# Designing a minibinder for a UPF0033 domain

The target was a UPF0033 domain-containing protein from Actinomycetota.

Target sequence: MVPPDAALIELDERGSLCPAPVIALGRAMAARPDGGLHIELLADDPAAQYDVPAWCRMKSATLVSQTELPDGSGFRFEIRV

Starting binder: SPKIKVKISREILLRIYESMMEMEDELTEDDIADIVGIVRELAKQNPGEVVIELSDDPKESYKEIAKVGKKVKEEEEQ

Structure prediction before any mutation:
């Protein structure tokens, strides 16, 4: 579990097709501060339901949650690296 | 470095190929390696009909993905 003072970023990749959302994740991870990073990713490409978990496995990152947005506009992924 | 064959769905490959072409000038070497890695992971979880031969060299593998993606796109347009 990432401590409460870990850096928090939000990435909105709705409207982007695979693999753009996971490229954004990789770039955020490369800029990760020493205290860890909590990422909230929004995506609406159905492929993100496969790409994001795959990216997490590849990078040994934690997929904390994957939920549908309340307005039906896509998905929210909560990731800790 | 050994080469491996992966099998990926036509739809996934086409979406990745099109995104690669749109992002071409913006991709770093790390981005390229991540794209290749995602292709490998997706093929493992959702095997498809399109065969791509990948290697340990991300640049070589990326070029192979682009080559096969282009062929599949041309077939779709015919």
């Amino acid at each position: 579990m990432v401590p409460p003072d870990a850096a928090l970023i939000e990435l909105d990749e709705r409207g982007s097709l695979c693999p753009a959302p996971v490229i954004a994740l990789g770039r955020a991870m490369a800029a990760r501060p020493d205290g860890g990073l909590h990422i909230e990713l929004l995506a609406d490409d159905p492929a993100a339901q496969y790409d994001v978990p795959a990216w997490c496995r590849m990078k040994s990152a934690t997929l904390v949650s994957q939920t549908e947005l309340p307005d039906g506009s896509g998905f929210r992924f909560e990731i800790r690296v | 470095s050994p080469k491996i064959k992966v099998k990926i769905s036509r739809e996934i490959l086409l979406r990745i190929y099109e995104s690669m072409m749109e992002m071409e000038d913006e991709l770093t070497e790390d981005d390229i390696a991540d794209i290749v890695g995602i292709v490998r992971e997706l093929a493992k979880q959702n095997p498809g009909e399109v065969v791509i031969e990948l290697s340990d060299d991300p640049k070589e593998s990326y070029k192979e993905i682009a080559k096969v993606g282009k062929k599949v796109k041309e077939e779709e347009e015919q």

All structures and outcomes here were computed, and none has been tested experimentally.

1. Two binder swaps, D to L at position 34 and L to N at 42, were predicted to weaken binding. Both sat on the second helix. D34 had touched target M58 and formed a salt bridge with K59; leucine packed against V22, I23 and W55 instead. N42 traded packing on target Y50 and D51 for a hydrogen bond to D51, perhaps a poor exchange. The starting design remained the parent sequence.

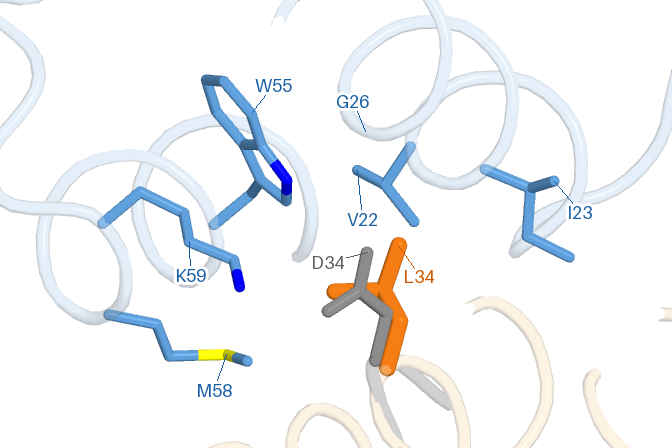
Position 34, with the old D in gray, the new L in orange, and target residues including V22, W55 and K59 in blue. Only one of the repeated predictions is pictured each time, with dashes for its possible hydrogen bonds; the discussion ignores those that don't recur across predictions.

2. Swapping E to Y at position 26, L to A at 27 and D to N at 34 left predicted binding about level. The binder shifted, losing its hydrogen bond from position 26 to the backbone of target R27, while N34 bonded to target W55. New contacts around target C18 and P19 may have offset losses elsewhere. The parent sequence stayed.

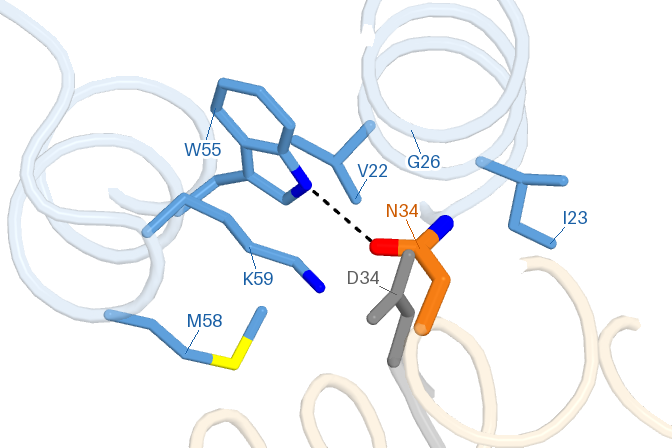
D to N at position 34, near target W55, M58 and K59.

3. S to V at position 19 and E to Q at 26, both on the first helix, were predicted to strengthen binding. Serine had only grazed the target's L17–A20 stretch, whereas valine packed against L17 and P19. Q26 kept the backbone hydrogen bond to target R27, so the added hydrophobic contact seemed the likelier cause. Both swaps entered the parent sequence.

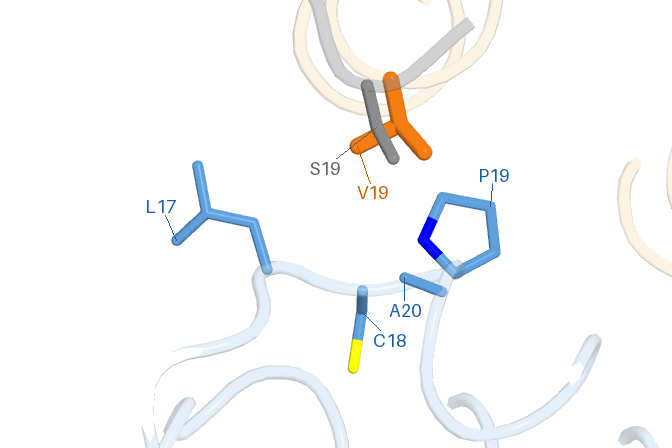
S to V at position 19, beside target L17, C18, P19 and A20.

4. With I to Y at position 38 and Q to L at 45, the modelled interface deteriorated sharply, and the binder could not be placed reliably. I38 had nestled among target V22, A54, W55 and M58, and Q45 had rested on target R57. Tyrosine may have been too bulky for that hydrophobic site. Both swaps were dropped.

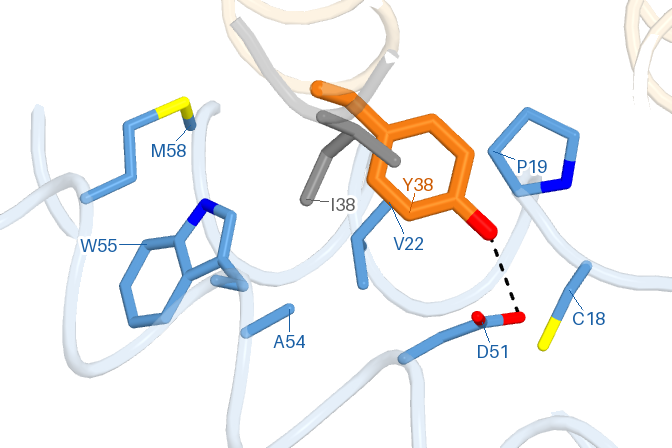
I to Y at position 38, among target V22, A54, W55 and M58.

5. A variant with V to A at position 19 and I to V at 35 was predicted to bind much worse. Alanine lost valine's packing on target L17 and only brushed P19, while V35 still reached target I23 and added P19. As in step 3, filling the space at position 19 appeared to matter. The parent sequence was kept.

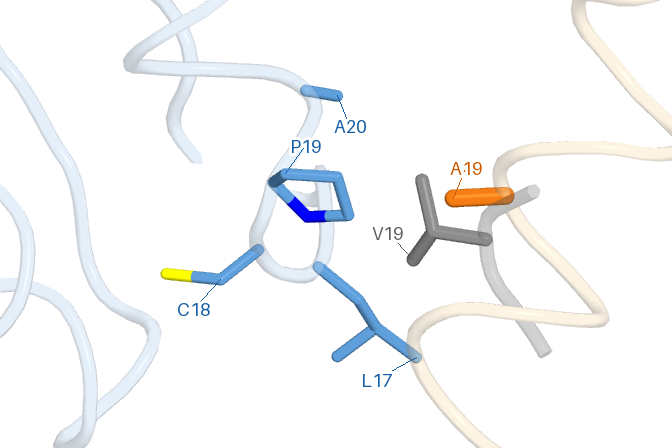
V to A at position 19, facing target L17, C18 and P19.

6. M to W at position 23, Q to D at 26 and L to H at 42 were together far inferior by the score. W23 retained target A20 but lost I23, and D26 kept the backbone bond to target R27. H42 stayed on target Y50, exchanging A54 for a hydrogen bond to D51. Lost hydrophobic packing may explain the rejection.

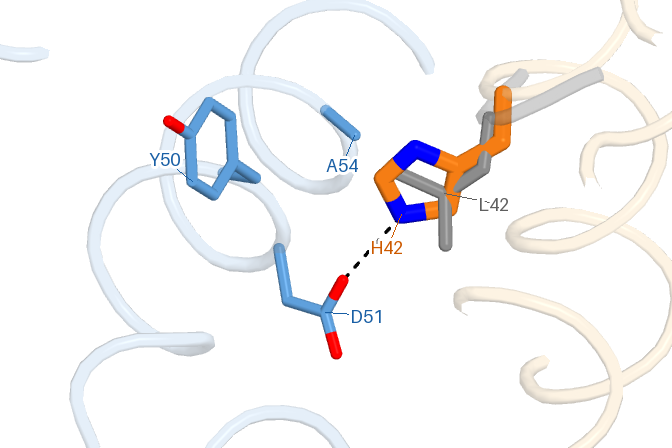
L to H at position 42, near target Y50, D51 and A54.

7. Swapping R to T at position 15 and E to W at 41 was predicted to diminish binding greatly, leaving no dependable binding arrangement. In the parent sequence, R15 had packed on target A47 and paired with D51, while E41 had paired with target R57. Neutral replacements could not form those salt bridges, a plausible cause. Neither was retained.

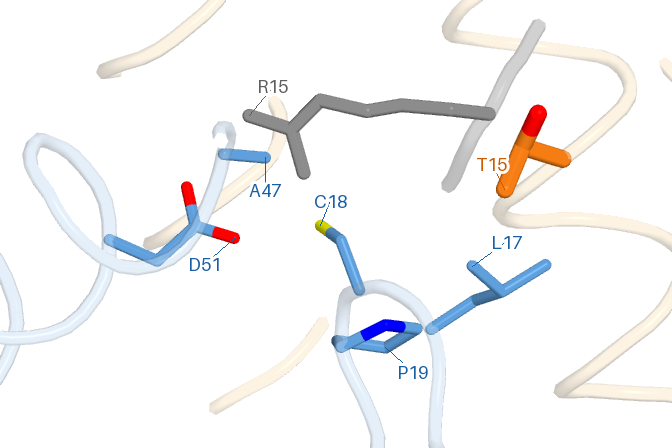
R to T at position 15, with target P19, A47 and D51.

8. The modelled interface also deteriorated severely with R to Y at position 15, M to Y at 23 and E to S at 41. The binder's placement became uncertain. The same charges were removed as in step 7, along with the methionine that had covered target A20 and I23, so several losses may have combined. The parent sequence stood.

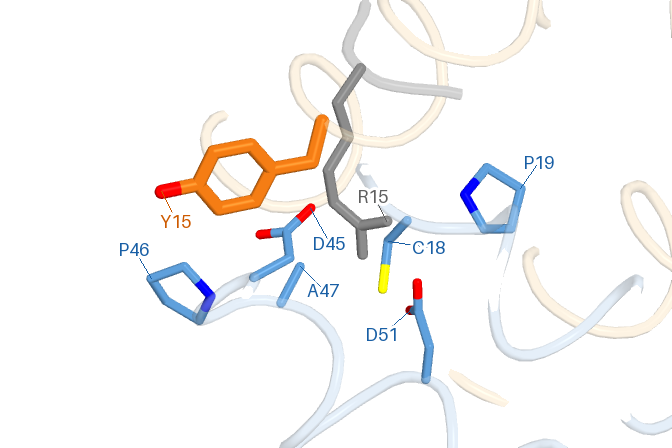
R to Y at position 15, near target D45, A47 and D51.

9. L to E at loop position 27 and L to Q at 42 were predicted to weaken binding. E27 made no lasting target contact. Q42 left target Y50 and A54, touched C18 and hydrogen-bonded to D51, while the binder shifted and its R15 lost the salt bridge to D51. As in steps 1 and 6, a polar residue at 42 reached D51 in a variant that was discarded.

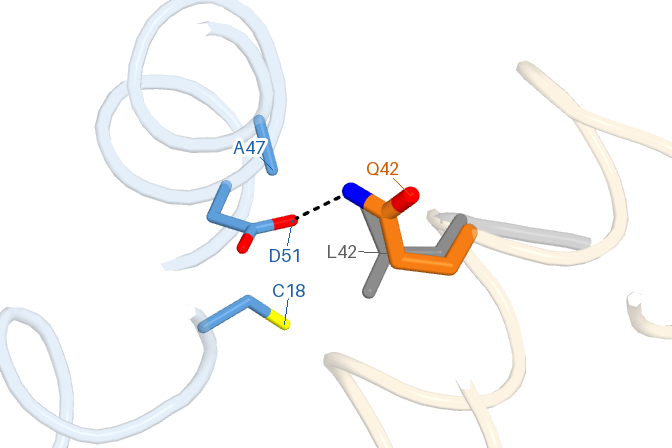
L to Q at position 42, with the old binder laid onto the new pose, near target C18, A47 and D51.

10. I to R at position 12 and D to I at 34 were predicted to boost binding. I12 had made no stable target contact; arginine took over binder R15's packing on target A47 and salt bridge to D51. I34 gave up target M58 and K59 to pack on V22, I23 and G26, a nonpolar surface suited to isoleucine. Either swap could have helped, and both joined the parent sequence.

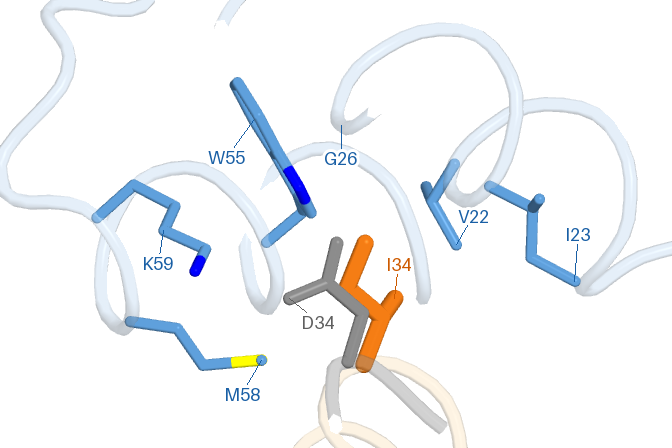
D to I at position 34, with target V22, I23, G26 and K59.

11. Swapping R to L at position 15 and I to V at 35 proved inferior by the score. R15 had by now only skimmed target L17 and C18, and leucine still skimmed C18. V35 kept contact with target I23. The contacts offered little explanation, though a lost positive charge or a smaller side chain might have mattered. Both were set aside.

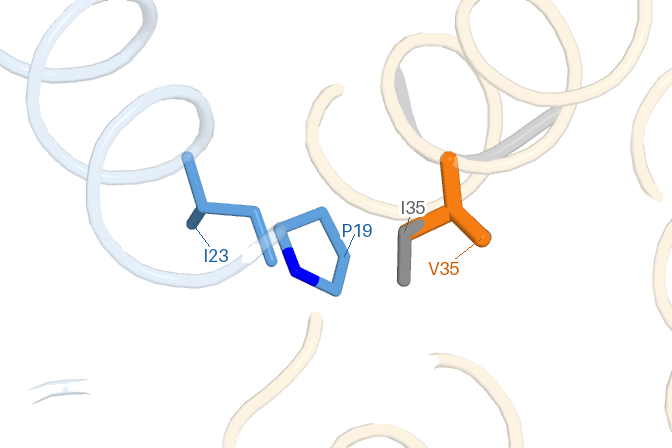
I to V at position 35, beside target P19 and I23.

12. The modelled interface improved with I to V at position 4, E to D at 41 and I to V at 52. Positions 4 and 52 lay on strands, without sustained target contact. The shorter D41 preserved packing on target A54 and the salt bridge to R57, while binder I34 lost target G26. These contacts did not explain the gain. All three swaps entered the parent sequence.

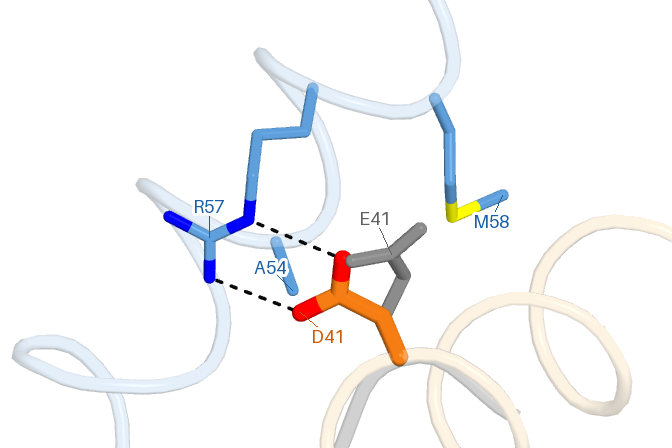
E to D at position 41, near target A54, R57 and M58.

13. E to L at position 18, E to K at 24 and D to E at 41 made little difference to predicted binding. Positions 18 and 24, on the first helix, did not engage the target. E41 kept target A54 and R57 and added M58, suggesting that either acidic residue could serve. The parent sequence was unchanged.

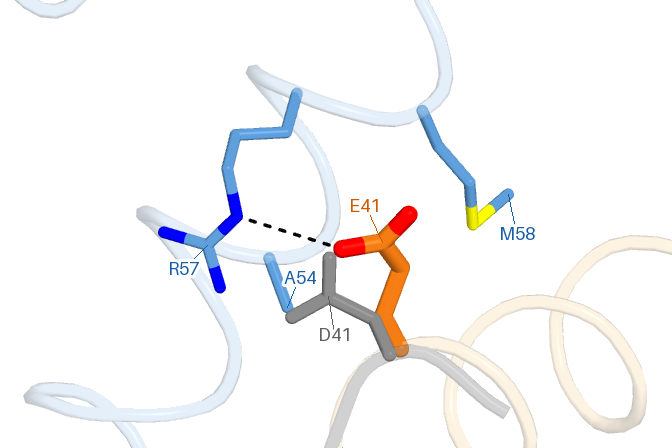
D to E at position 41, with target A54, R57 and M58.

14. R to Q at position 12, D to H at 41 and L to M at 42 were predicted to weaken binding drastically. No trustworthy placement emerged. The swaps removed the charged partners of target D51 and R57 and replaced the leucine on Y50. Echoing steps 7 and 8, losing both salt bridges seemed a likely cause. The variant was dropped.

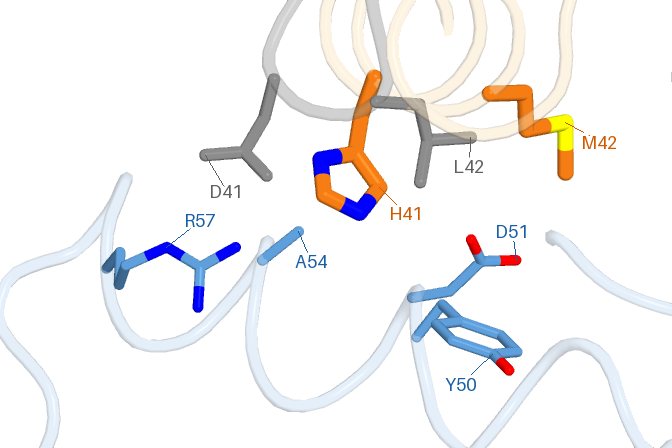
D to H at position 41 and L to M at 42, near target Y50, D51, A54 and R57.

15. With M to I at position 20 and D to E at 41, the binder was predicted to bind worse. E41 made the same contacts as in step 13, casting suspicion on position 20. Neither residue there held a target contact, so any effect was probably indirect, perhaps through the binder's own packing. Neither swap was kept.

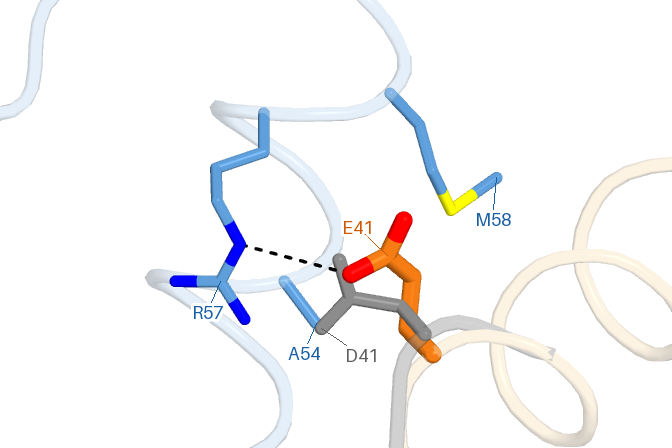
D to E at position 41, alongside target A54, R57 and M58.

16. I to V at position 16 and Q to K at 26 were predicted to diminish binding substantially. Isoleucine had packed on target P19, which the shorter valine scarcely reached. K26 kept the backbone bond to target R27 but may have brought an unwelcome positive charge toward that arginine. The parent sequence stayed.

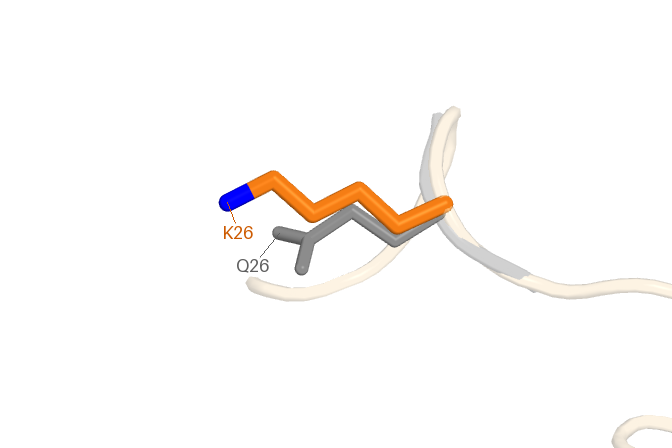
Q to K at position 26, with no target residue close enough to be drawn.

17. Swapping D to E at position 31 and I to N at 38 was far inferior by the score, and the binder's position became unreliable. D31 had packed on target I23 and paired with R27. Glutamate preserved the charge, so suspicion fell more on polar asparagine, a poor match for target V22, A54, W55 and M58. Both swaps were rejected.

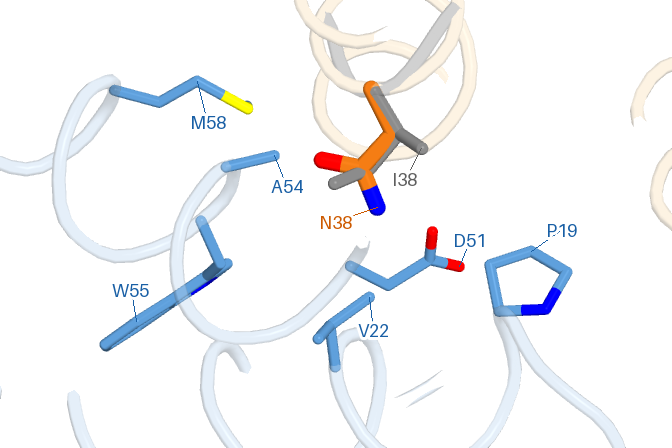
I to N at position 38, with the variant laid onto the earlier design's pose, near target V22, A54, W55 and M58.

The best design came from step 12 and carried V4, R12, V19, Q26, I34, D41 and V52. It had a confidently modelled interface and was predicted to bind far better than the starting design.

Final binder: SPKVKVKISRERLLRIYEVMMEMEDQLTEDDIAIIVGIVRDLAKQNPGEVVVELSDDPKESYKEIAKVGKKVKEEEEQ

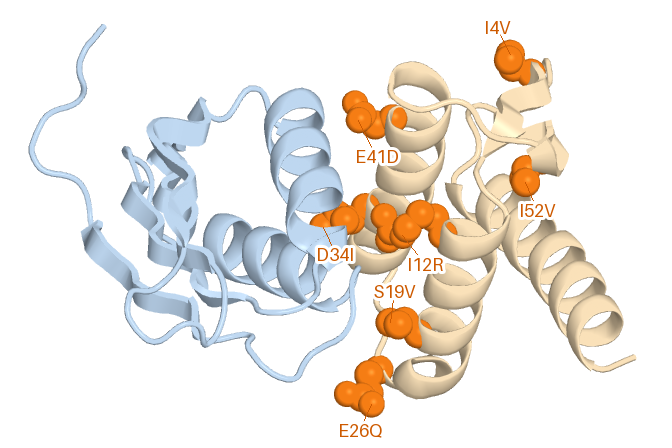
The final complex, with the target pale blue, the binder pale orange and side chains that differ from the start as orange spheres.

For this target, the predictions favored aliphatic side chains flanked by salt bridges, although grouped swaps left individual contributions uncertain. On the binder's first helix, I16 and V19 covered target P19, V19 also reached L17, and M23 met target I23. On the second, I34 and I35 covered target V22 and I23, I38 filled the site bounded by V22, A54, W55 and M58, and L42 lay against Y50.

Around that core, the predictions favored binder arginines at 12 and 15 for target D51 and D45, aspartate at 31 for target R27, and an acidic residue at 41 for target R57. Binder Q26 held the backbone of target R27. They argued against smaller residues at binder positions 16, 19 and 35, aromatics at 23, tyrosine or asparagine at 38, polar residues at 42, and removing the partners of target D51 and R57 together.